# Antibody Fv mutants against a Micromonospora excisionase family DNA binding protein

Target, the excisionase family protein: MSEKWLTIDDLAELLNVKRTWVRDKVTARVLPHRRVGGVRFTPKDVAAIEEMFFEPAITDTPSRAAARTRQAAA

Starting Fv, numbered sequentially along each chain: VH: QVQLQESGGGLVQPRGSLKLSCAASGFTFSDYSMNWVRQAPGKGLEWVARIDSKSDNYATYYADSVRDRFTISRDDSQSMLYLQMNNLKTEDTGIYYCVRQLNFGIMLYWGQGTTLTVSS VL: DIQLTQSPSSLAVSAGEKVTMNCKSSQNLYDTYNEVDYLAWYRQKPGQSPKLLIYWATFRLSGVPDRFTGSGSGTDFTLTISSVQAEDLAVYYCKQSYSLTTFGGGTKLEIK

Backbone model:
């Protein structure tokens, strides 16, 4: 399956943020990405980015889902 | 802001023809695959056709139910998507949505739809 | 041709209750290379266009309330609404994009 990876514009739409926010985070080396003549994101990169911004509920007791999510980031 | 606006729906007799249009704005139209998805009255969603971006050579794909009767096309210079529908049947009746697709199967933006009625 | 079977076809619940609906695919939707399932969930409120809720089986689109959770992999997928709100009155569709595109038949959710 030879699909083109997602662009900065595509990721900005998925995250509902400005394009410049994504570009700035890439420039700062905060977001995992690929460089193949331009910045691209694989589905694995998107998954990693979503895990970076997951914040469990403050009053929550530790759950297996939250612990599993952090452990899966290997 | 991404906008998709369908037009061209109406009342048509069986075996007739009609061409739908979708005007796109707020994004680089030529970079994205575009789809038509339809919905018969009181029924579910049915994918109809896709046309890929310029970089994928405008490849086209059709549901079996419309193959050889419908033609999807685009005009990147005008940011327009089209659906030419020939030999229309009553089961083609429904709302037709213009849908922009991201790669890996993400259909994020949908138009409001245009209504086709095929009735004798 | 990939078929999606949704169940139940309809249900009615009280606000605050948990809802679970299922989507079963005739073929495996998992991409071993990209490690995602090409299954999405859409909500269509009365008189409105469909809206994306969940993509790649478990990824909640930004702005979708936390009460919506997608789960499952391969051929069996679930959408769960943890505490149904009045505005969740809608038809819910699953969609595959592993090979072309197919929608399930929908699950109609009514709020008592």
């Amino acid at each position: 399956m030879s699909e083109k990876w997602l662009t900065i514009d595509d990721l900005a739409e998925l995250l509902n943020v400005k394009r410049t926010w994504v570009r700035d985070k890439v420039t700062a080396r905060v977001l995992p990405h690929r460089r193949v003549g331009g910045v691209r994101f694989t589905p694995k990169d998107v998954a990693a980015i979503e895990e970076m911004f997951f914040e469990p509920a403050i009053t929550d007791t530790p759950s297996r889902a939250a612990a599993r999510t952090r452990q899966a980031a290997a | 802001q991404v906008q998709l606006q369908e037009s061209g729906g109406g009342l048509v007799q069986p075996r007739g023809s009609l061409k739908l249009s979708c005007a796109a704005s707020g994004f680089t139209f030529s970079d994205y695959s575009m789809n038509w998805v339809r919905q018969a009255p009181g029924k579910g969603l049915e994918w109809v056709a896709r046309i890929d971006s310029k970089s994928d050579n405008y490849a086209t794909y059709y549901a079996d139910s419309v193959r050889d009767r419908f033609t999807i096309s685009r005009d990147d210079s005008q940011s327009m998507l089209y659906l030419q529908m020939n030999n229309l049947k009553t089961e083609d009746t429904g709302i037709y949505y213009c849908v922009r697709q991201l790669n890996f199967g993400i259909m994020l933006y949908w138009g409001q739809g245009t209504t086709l009625t095929v009735s004798s | 041709d990939i078929q999606l079977t949704q169940s139940p076809s309809s249900l009615a619940v009280s606000a605050g209750e948990k809802v679970t609906m299922n989507c079963k695919s005739s073929q495996n939707l998992y991409d071993t290379y990209n490690e995602v399932d090409y299954l999405a969930w859409y909500r269509q409120k009365p008189g409105q266009s469909p809206k994306l809720l969940i993509y790649w089986a478990t990824f909640r689109l930004s702005g979708v309330p936390d009460r919506f959770t997608g789960s499952g992999s391969g051929t069996d997928f679930t959408l769960t609404i943890s505490s149904v709100q009045a505005e969740d009155l809608a038809v819910y569709y699953c969609k595959q994009s592993y090979s072309l595109t197919t929608f399930g038949g929908g699950t109609k959710l009514e709020i008592k």

All structures and binding effects here are computed, not measured.

## CDR-H3 and the CDR-L2 region

The first mutant combines heavy-chain Phe104→Asn with light-chain Trp56→Ile and Leu61→Met, and the calculations indicate that it strongly disfavors complex formation. In the starting baseline, Phe104 lies along target Glu3 through Leu6 and against Pro43. Trp56 covers target Leu6, Pro43 and Val46, while Leu61 touches Leu14. The mutant has no reliable pose. Removing both aromatic rings plausibly strips too much cover from the Leu6/Pro43 patch, though the individual effects can't be separated.

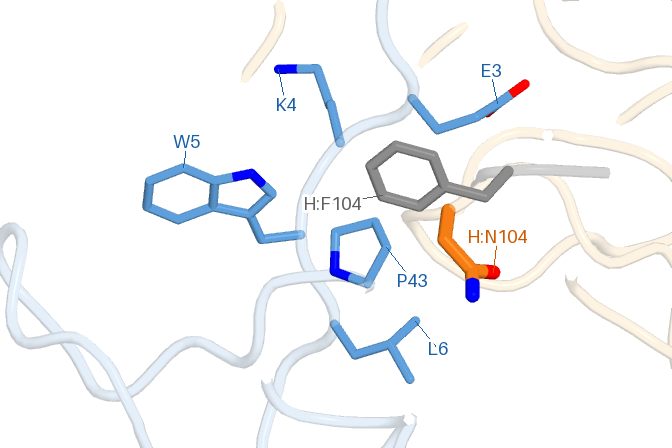
Heavy-chain Phe104→Asn beside target Glu3 to Leu6 and Pro43, with the old side chain gray, the new one orange and target residues blue. These views use one predicted model apiece and draw its polar contacts as dashes; the text goes by what most predictions agree on, which may be fewer bonds.

With heavy-chain Arg100→Tyr and light-chain Tyr55→His, the Fv should bind less tightly than the baseline. Arg100 forms a salt bridge with target Glu13, and framework residue Tyr55 rests on target Leu14 while hydrogen bonding to Glu50. The mutant's placement is uncertain, but tyrosine cannot supply arginine's charge, and histidine may be too short to reach Glu50.

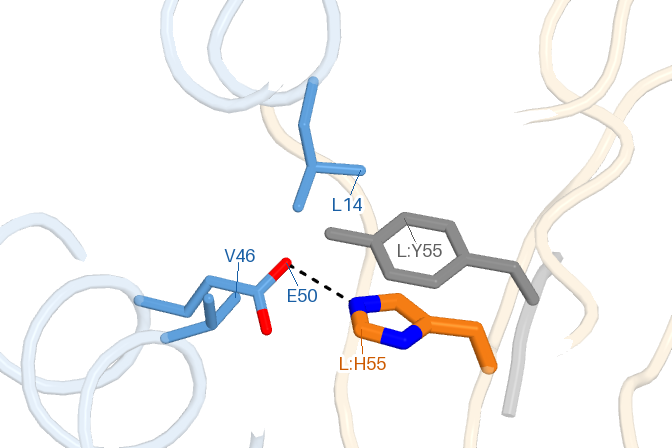
Light-chain Tyr55→His with target Leu14, Val46 and Glu50.

For heavy-chain Gly105→Ser, the predicted effect on binding is favorable. Glycine makes no lasting contact, whereas serine hydrogen bonds to target Glu3 through both its backbone and its side chain. Heavy-chain Asn103 also picks up a bond to Glu3, and Phe104 moves from target Lys4, Trp5 and Leu6 toward Met1 and Ser2. A small hydroxyl group seems to help the loop hold the target's acidic N-terminal segment. This mutant becomes the baseline.

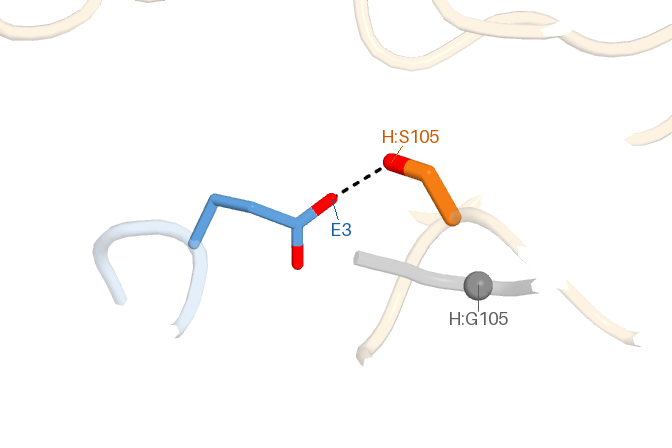
Heavy-chain Gly105→Ser with target Glu3.

## CDR-L1

Per the model, light-chain Tyr33→Phe probably leaves affinity about where it is. Either ring sits against target Trp5, so the hydroxyl appears dispensable. Nearby, light-chain Asp31 gains a hydrogen bond to target Ser2 as heavy-chain Phe104 loses touch with it. The baseline keeps Tyr33.

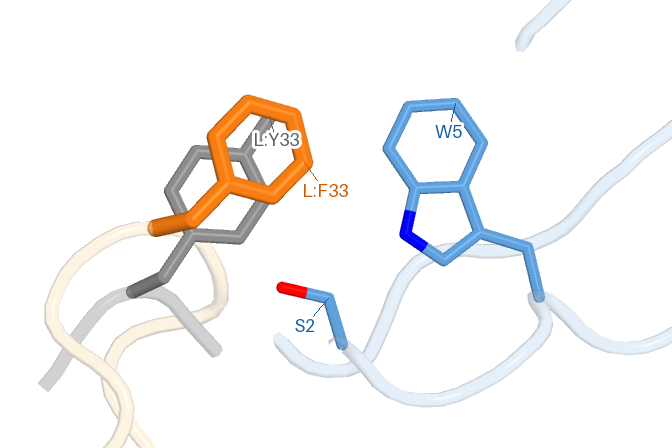
Light-chain Tyr33→Phe with target Ser2 and Trp5.

## Around target Glu13 and Glu50

On a first computed look, heavy-chain Arg100→Ala plus light-chain Arg60→Phe seems to hurt binding badly. No dependable pose emerges. Arg60 only grazes target Glu50, so the missing salt bridge from Arg100 to target Glu13 is the likelier cause. Both replacements tried for Arg100 remove its charge and fare poorly, although neither is tested alone.

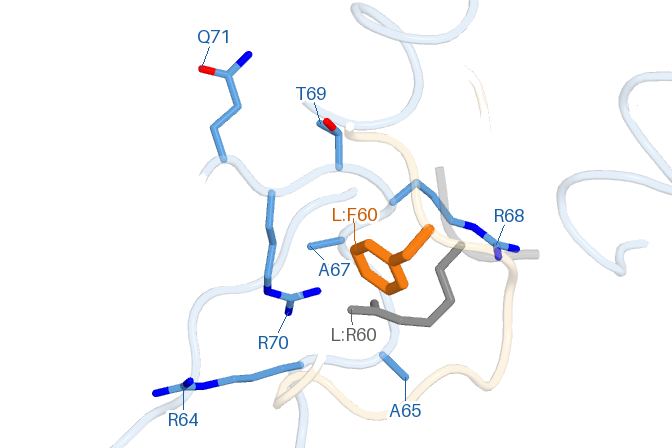
Light-chain Arg60→Phe with target Arg64, Arg68, Arg70 and neighboring residues.

Against the baseline, the mutant with heavy-chain Leu108→Asn and light-chain Phe59→Asn and Arg60→Ser loses on predicted affinity. Leu108 trades its packing against target Glu13 for a hydrogen bond. Position 59 leaves target Val46 and Ala47 to bond with Glu50, and Ser60 makes no steady contact. Light-chain Ser62 also loses its bond to the target Leu15 backbone. Exposed hydrogen bonds compete with water, which may be why they don't repay the lost nonpolar contact.

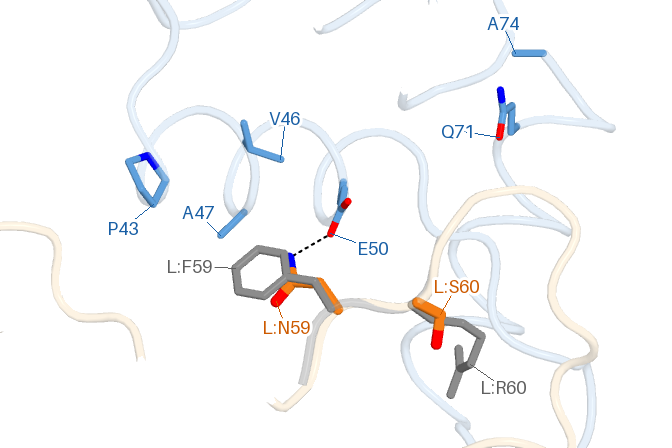
Light-chain Phe59→Asn and Arg60→Ser near target Val46, Ala47 and Glu50.

## The CDR-H3 tip and CDR-L2

The calculations indicate that heavy-chain Leu102→Arg together with Asn103→Arg strongly disfavors the complex. In the baseline, Leu102 lies against target Asp10 and Leu14, and Asn103 hydrogen bonds to target Glu3 and the Lys4 backbone. Arginine might look attractive beside acidic residues, but the model can't place this mutant with confidence. Two long, charged side chains may crowd the site, with one replacing a nonpolar partner of Leu14.

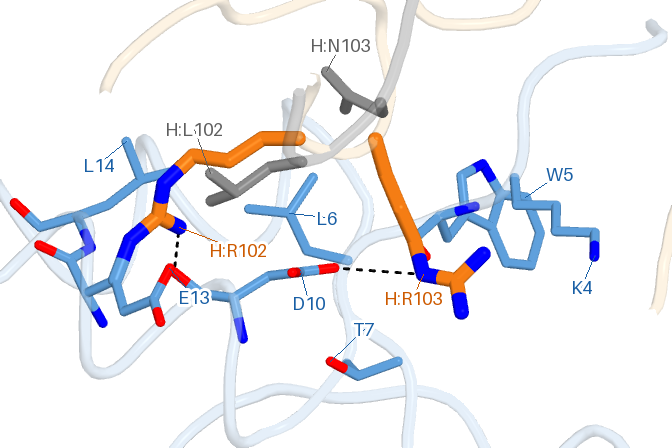
Heavy-chain Leu102→Arg and Asn103→Arg near target Lys4, Asp10 and Leu14.

With heavy-chain Phe104→Arg alone, the Fv should bind far less tightly than the baseline. Phe104 contacts target Met1, Ser2 and Glu3, and its backbone bonds to Glu3. The arginine version yields no trustworthy pose. Since this is a single mutation, the penalty belongs to position 104, where a long cation presumably fits poorly despite the nearby glutamate.

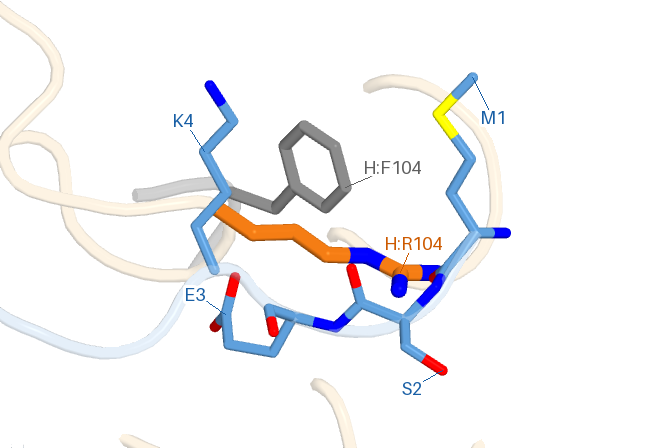
Heavy-chain Phe104→Arg laid onto the baseline pose, with target Met1, Ser2, Glu3 and Lys4.

For heavy-chain Asn103→Asp with light-chain Ser62→Gly, the predicted effect is very unfavorable. The pose shifts, and Asp103 merely touches target Lys4, without asparagine's hydrogen bonds. Heavy-chain Phe104 and Ser105 lose their backbone bonds to target Glu3, and Phe104 moves onto Trp5, Leu6 and Pro43. Gly62 makes a backbone bond with target Leu14 in place of serine's contacts with Leu15. Repulsion between Asp103 and Glu3 is a reasonable explanation, but the glycine may contribute.

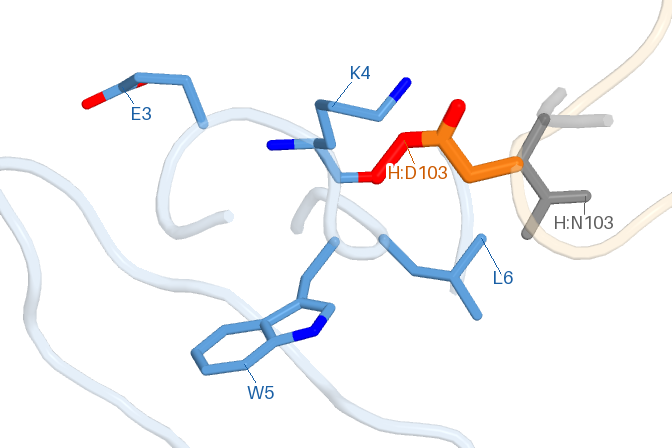
Heavy-chain Asn103→Asp with target Glu3, Lys4, Trp5 and Leu6.

## CDR-H1, CDR-L1 and CDR-H3

Per the model, heavy-chain Tyr32→Leu with light-chain Val36→Phe probably lowers affinity sharply. Tyr32 hydrogen bonds to target Asp10, and Val36 sits against target Pro43. Leucine cannot make that bond, and phenylalanine may be too bulky for valine's place. With no credible pose for the mutant, both explanations stay tentative.

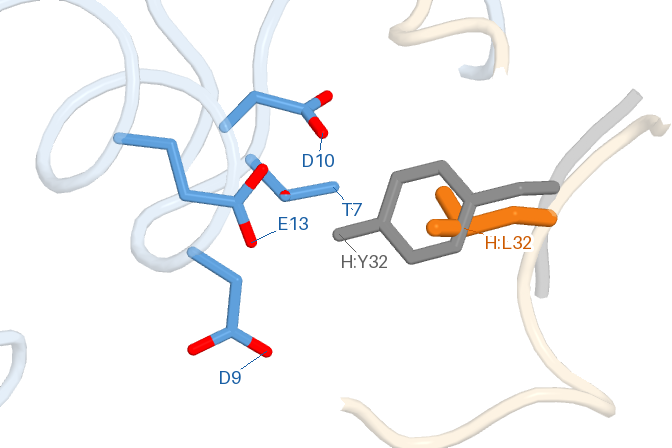
Heavy-chain Tyr32→Leu with target Thr7, Asp9, Asp10 and Glu13.

At first pass, heavy-chain Ile106→Ser plus light-chain Tyr38→Arg seems to do serious harm to predicted binding. Ile106 is among the nonpolar side chains around target Leu14, while Tyr38 leans on target Glu3 and bonds to its backbone. The mutant's pose is unresolved. Serine would leave Leu14 less covered, and arginine may fit badly by the target's N-terminus.

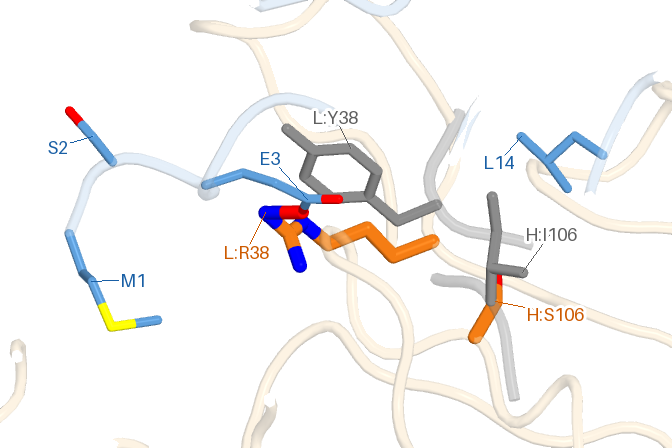
Heavy-chain Ile106→Ser and light-chain Tyr38→Arg with target Met1, Ser2, Glu3 and Leu14.

Against the baseline, the mutant with heavy-chain Asn103→His and Phe104→Thr and light-chain Tyr38→Ser wins on predicted affinity. Where Asn103 engages target Glu3 and Lys4, His103 packs against Thr7 and Asp10 and hydrogen bonds to both. Thr104 contacts target Glu3, Trp5 and Leu6, and Ser38 hardly reaches Glu3. Light-chain Asn34 gains a bond to the Glu3 backbone, while light-chain Trp56 moves from Glu3 onto Leu6 and Leu61 meets Leu14. Heavy-chain Tyr32 gives up its bond to Asp10.

The smaller residues at 104 and 38 may let the loop reseat so that histidine reaches Asp10. The credit belongs to the set, and all three mutations enter the baseline.

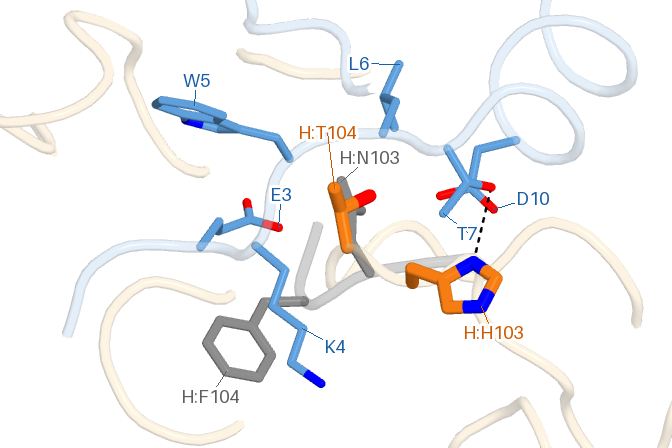
Heavy-chain Asn103→His and Phe104→Thr near target Glu3, Trp5, Leu6, Thr7 and Asp10, with the old binder laid onto the new pose.

## Around target Leu14 and Pro43

The calculations indicate that heavy-chain Leu102→Pro and Ile106→Phe with light-chain Ser38→Val strongly disfavor complex formation. Leu102 spans target Asp10, Glu13 and Leu14, but proline retains only Asp10. Phe106 still touches Leu14, and Val38 packs against target Glu3. Heavy-chain His103 loses its bond to target Thr7, heavy-chain Thr104 leaves Trp5, and light-chain Glu35 stops packing against Lys44. Proline's short reach and constrained backbone could account for a disturbed loop, though it isn't tested alone.

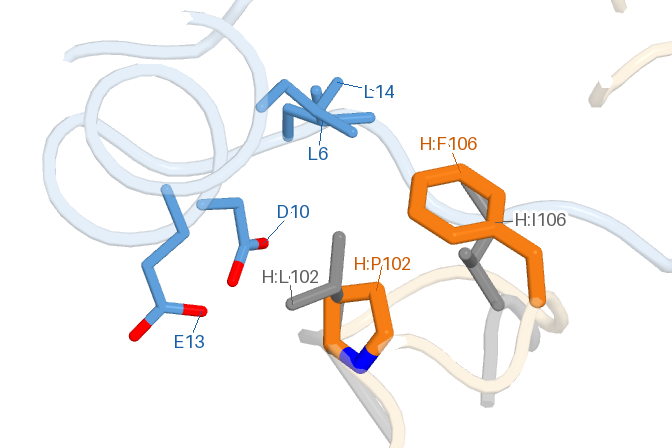
Heavy-chain Leu102→Pro and Ile106→Phe with target Leu6, Asp10, Glu13 and Leu14.

With light-chain Val36→Asp and Leu61→Tyr, the Fv should bind much more weakly than the baseline. Val36 and Leu61 make nonpolar contacts with target Pro43 and Leu14, respectively, and the mutant has no convincing pose. Aspartate would put a charge against a proline ring, while tyrosine may crowd Leu14.

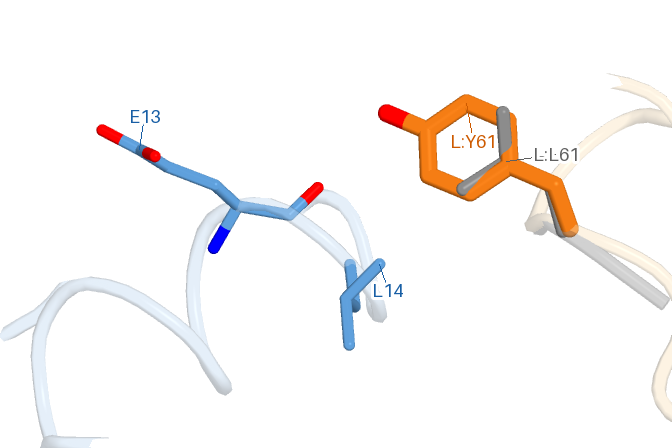
Light-chain Leu61→Tyr laid onto the baseline pose, with target Glu13 and Leu14.

## The CDR-H3 base and CDR-L1

For heavy-chain Tyr109→Phe with light-chain Asp37→Ser, the predicted effect is favorable. Phe109 rests on target Glu13 just as tyrosine does, and neither residue at 37 holds a steady target contact. Light-chain Asp31 gains packing and a hydrogen bond with target Ser2. Removing a negative charge may help CDR-L1 approach an acidic surface, but the direct contacts don't explain the gain. Both mutations are kept.

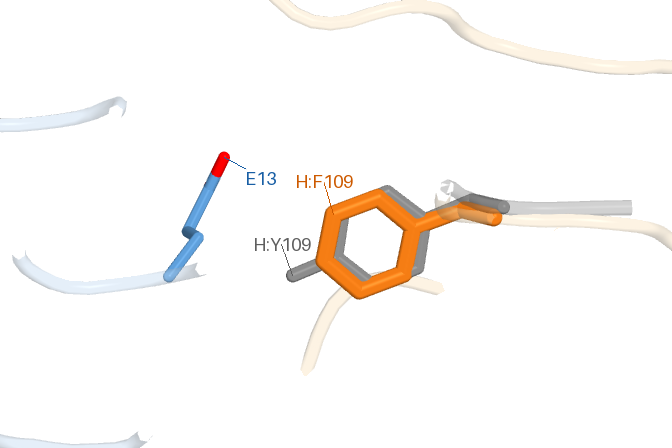
Heavy-chain Tyr109→Phe with target Glu13.

## What the target wants

The best design carries heavy-chain Asn103→His, Phe104→Thr, Gly105→Ser and Tyr109→Phe with light-chain Asp37→Ser and Tyr38→Ser. It is predicted to bind far better than the start, with a confidently modelled interface.

Its sequence: VH: QVQLQESGGGLVQPRGSLKLSCAASGFTFSDYSMNWVRQAPGKGLEWVARIDSKSDNYATYYADSVRDRFTISRDDSQSMLYLQMNNLKTEDTGIYYCVRQLHTSIMLFWGQGTTLTVSS VL: DIQLTQSPSSLAVSAGEKVTMNCKSSQNLYDTYNEVSSLAWYRQKPGQSPKLLIYWATFRLSGVPDRFTGSGSGTDFTLTISSVQAEDLAVYYCKQSYSLTTFGGGTKLEIK

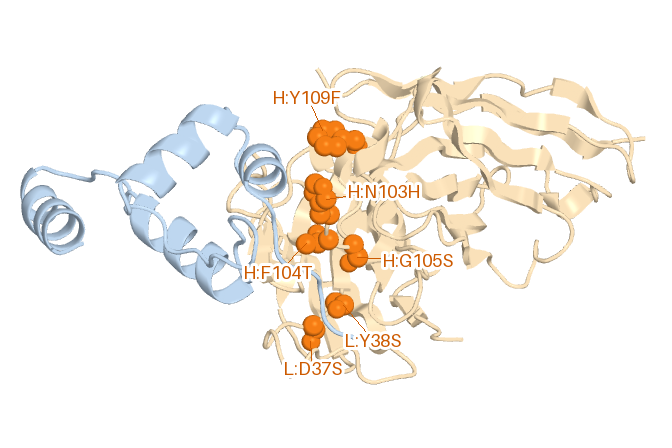
The whole final complex, with the target pale blue, the binder pale orange and side chains that differ from the start as orange spheres.

The predictions favor compact hydrogen-bonding residues in CDR-H3 facing target Glu3, Thr7 and Asp10. Heavy-chain Ser105 has the clearest individual support, while His103 and Thr104 are supported as a set with light-chain Ser38. The favored design also pairs charges, with heavy-chain Arg100 at target Glu13, heavy-chain Asp56 at Lys4 and light-chain Glu35 at Lys44.

They also favor keeping the nonpolar cover. Target Leu14 is met by heavy-chain Leu102 and Ile106 and light-chain Tyr55 and Leu61. Light-chain Val36, Trp56 and Phe59 together cover target Leu6, Pro43, Val46 and Ala47. Against target Trp5, light-chain position 33 takes either tyrosine or phenylalanine.

The model argues against arginine at heavy-chain 104. Less directly, because these mutations come in groups, it disfavors removing heavy-chain Arg100, putting arginine or proline at 102, charging position 103, and adding polarity or bulk to the nonpolar contacts. Though this target surface is acidic, the predictions favor a close fit over extra positive charge.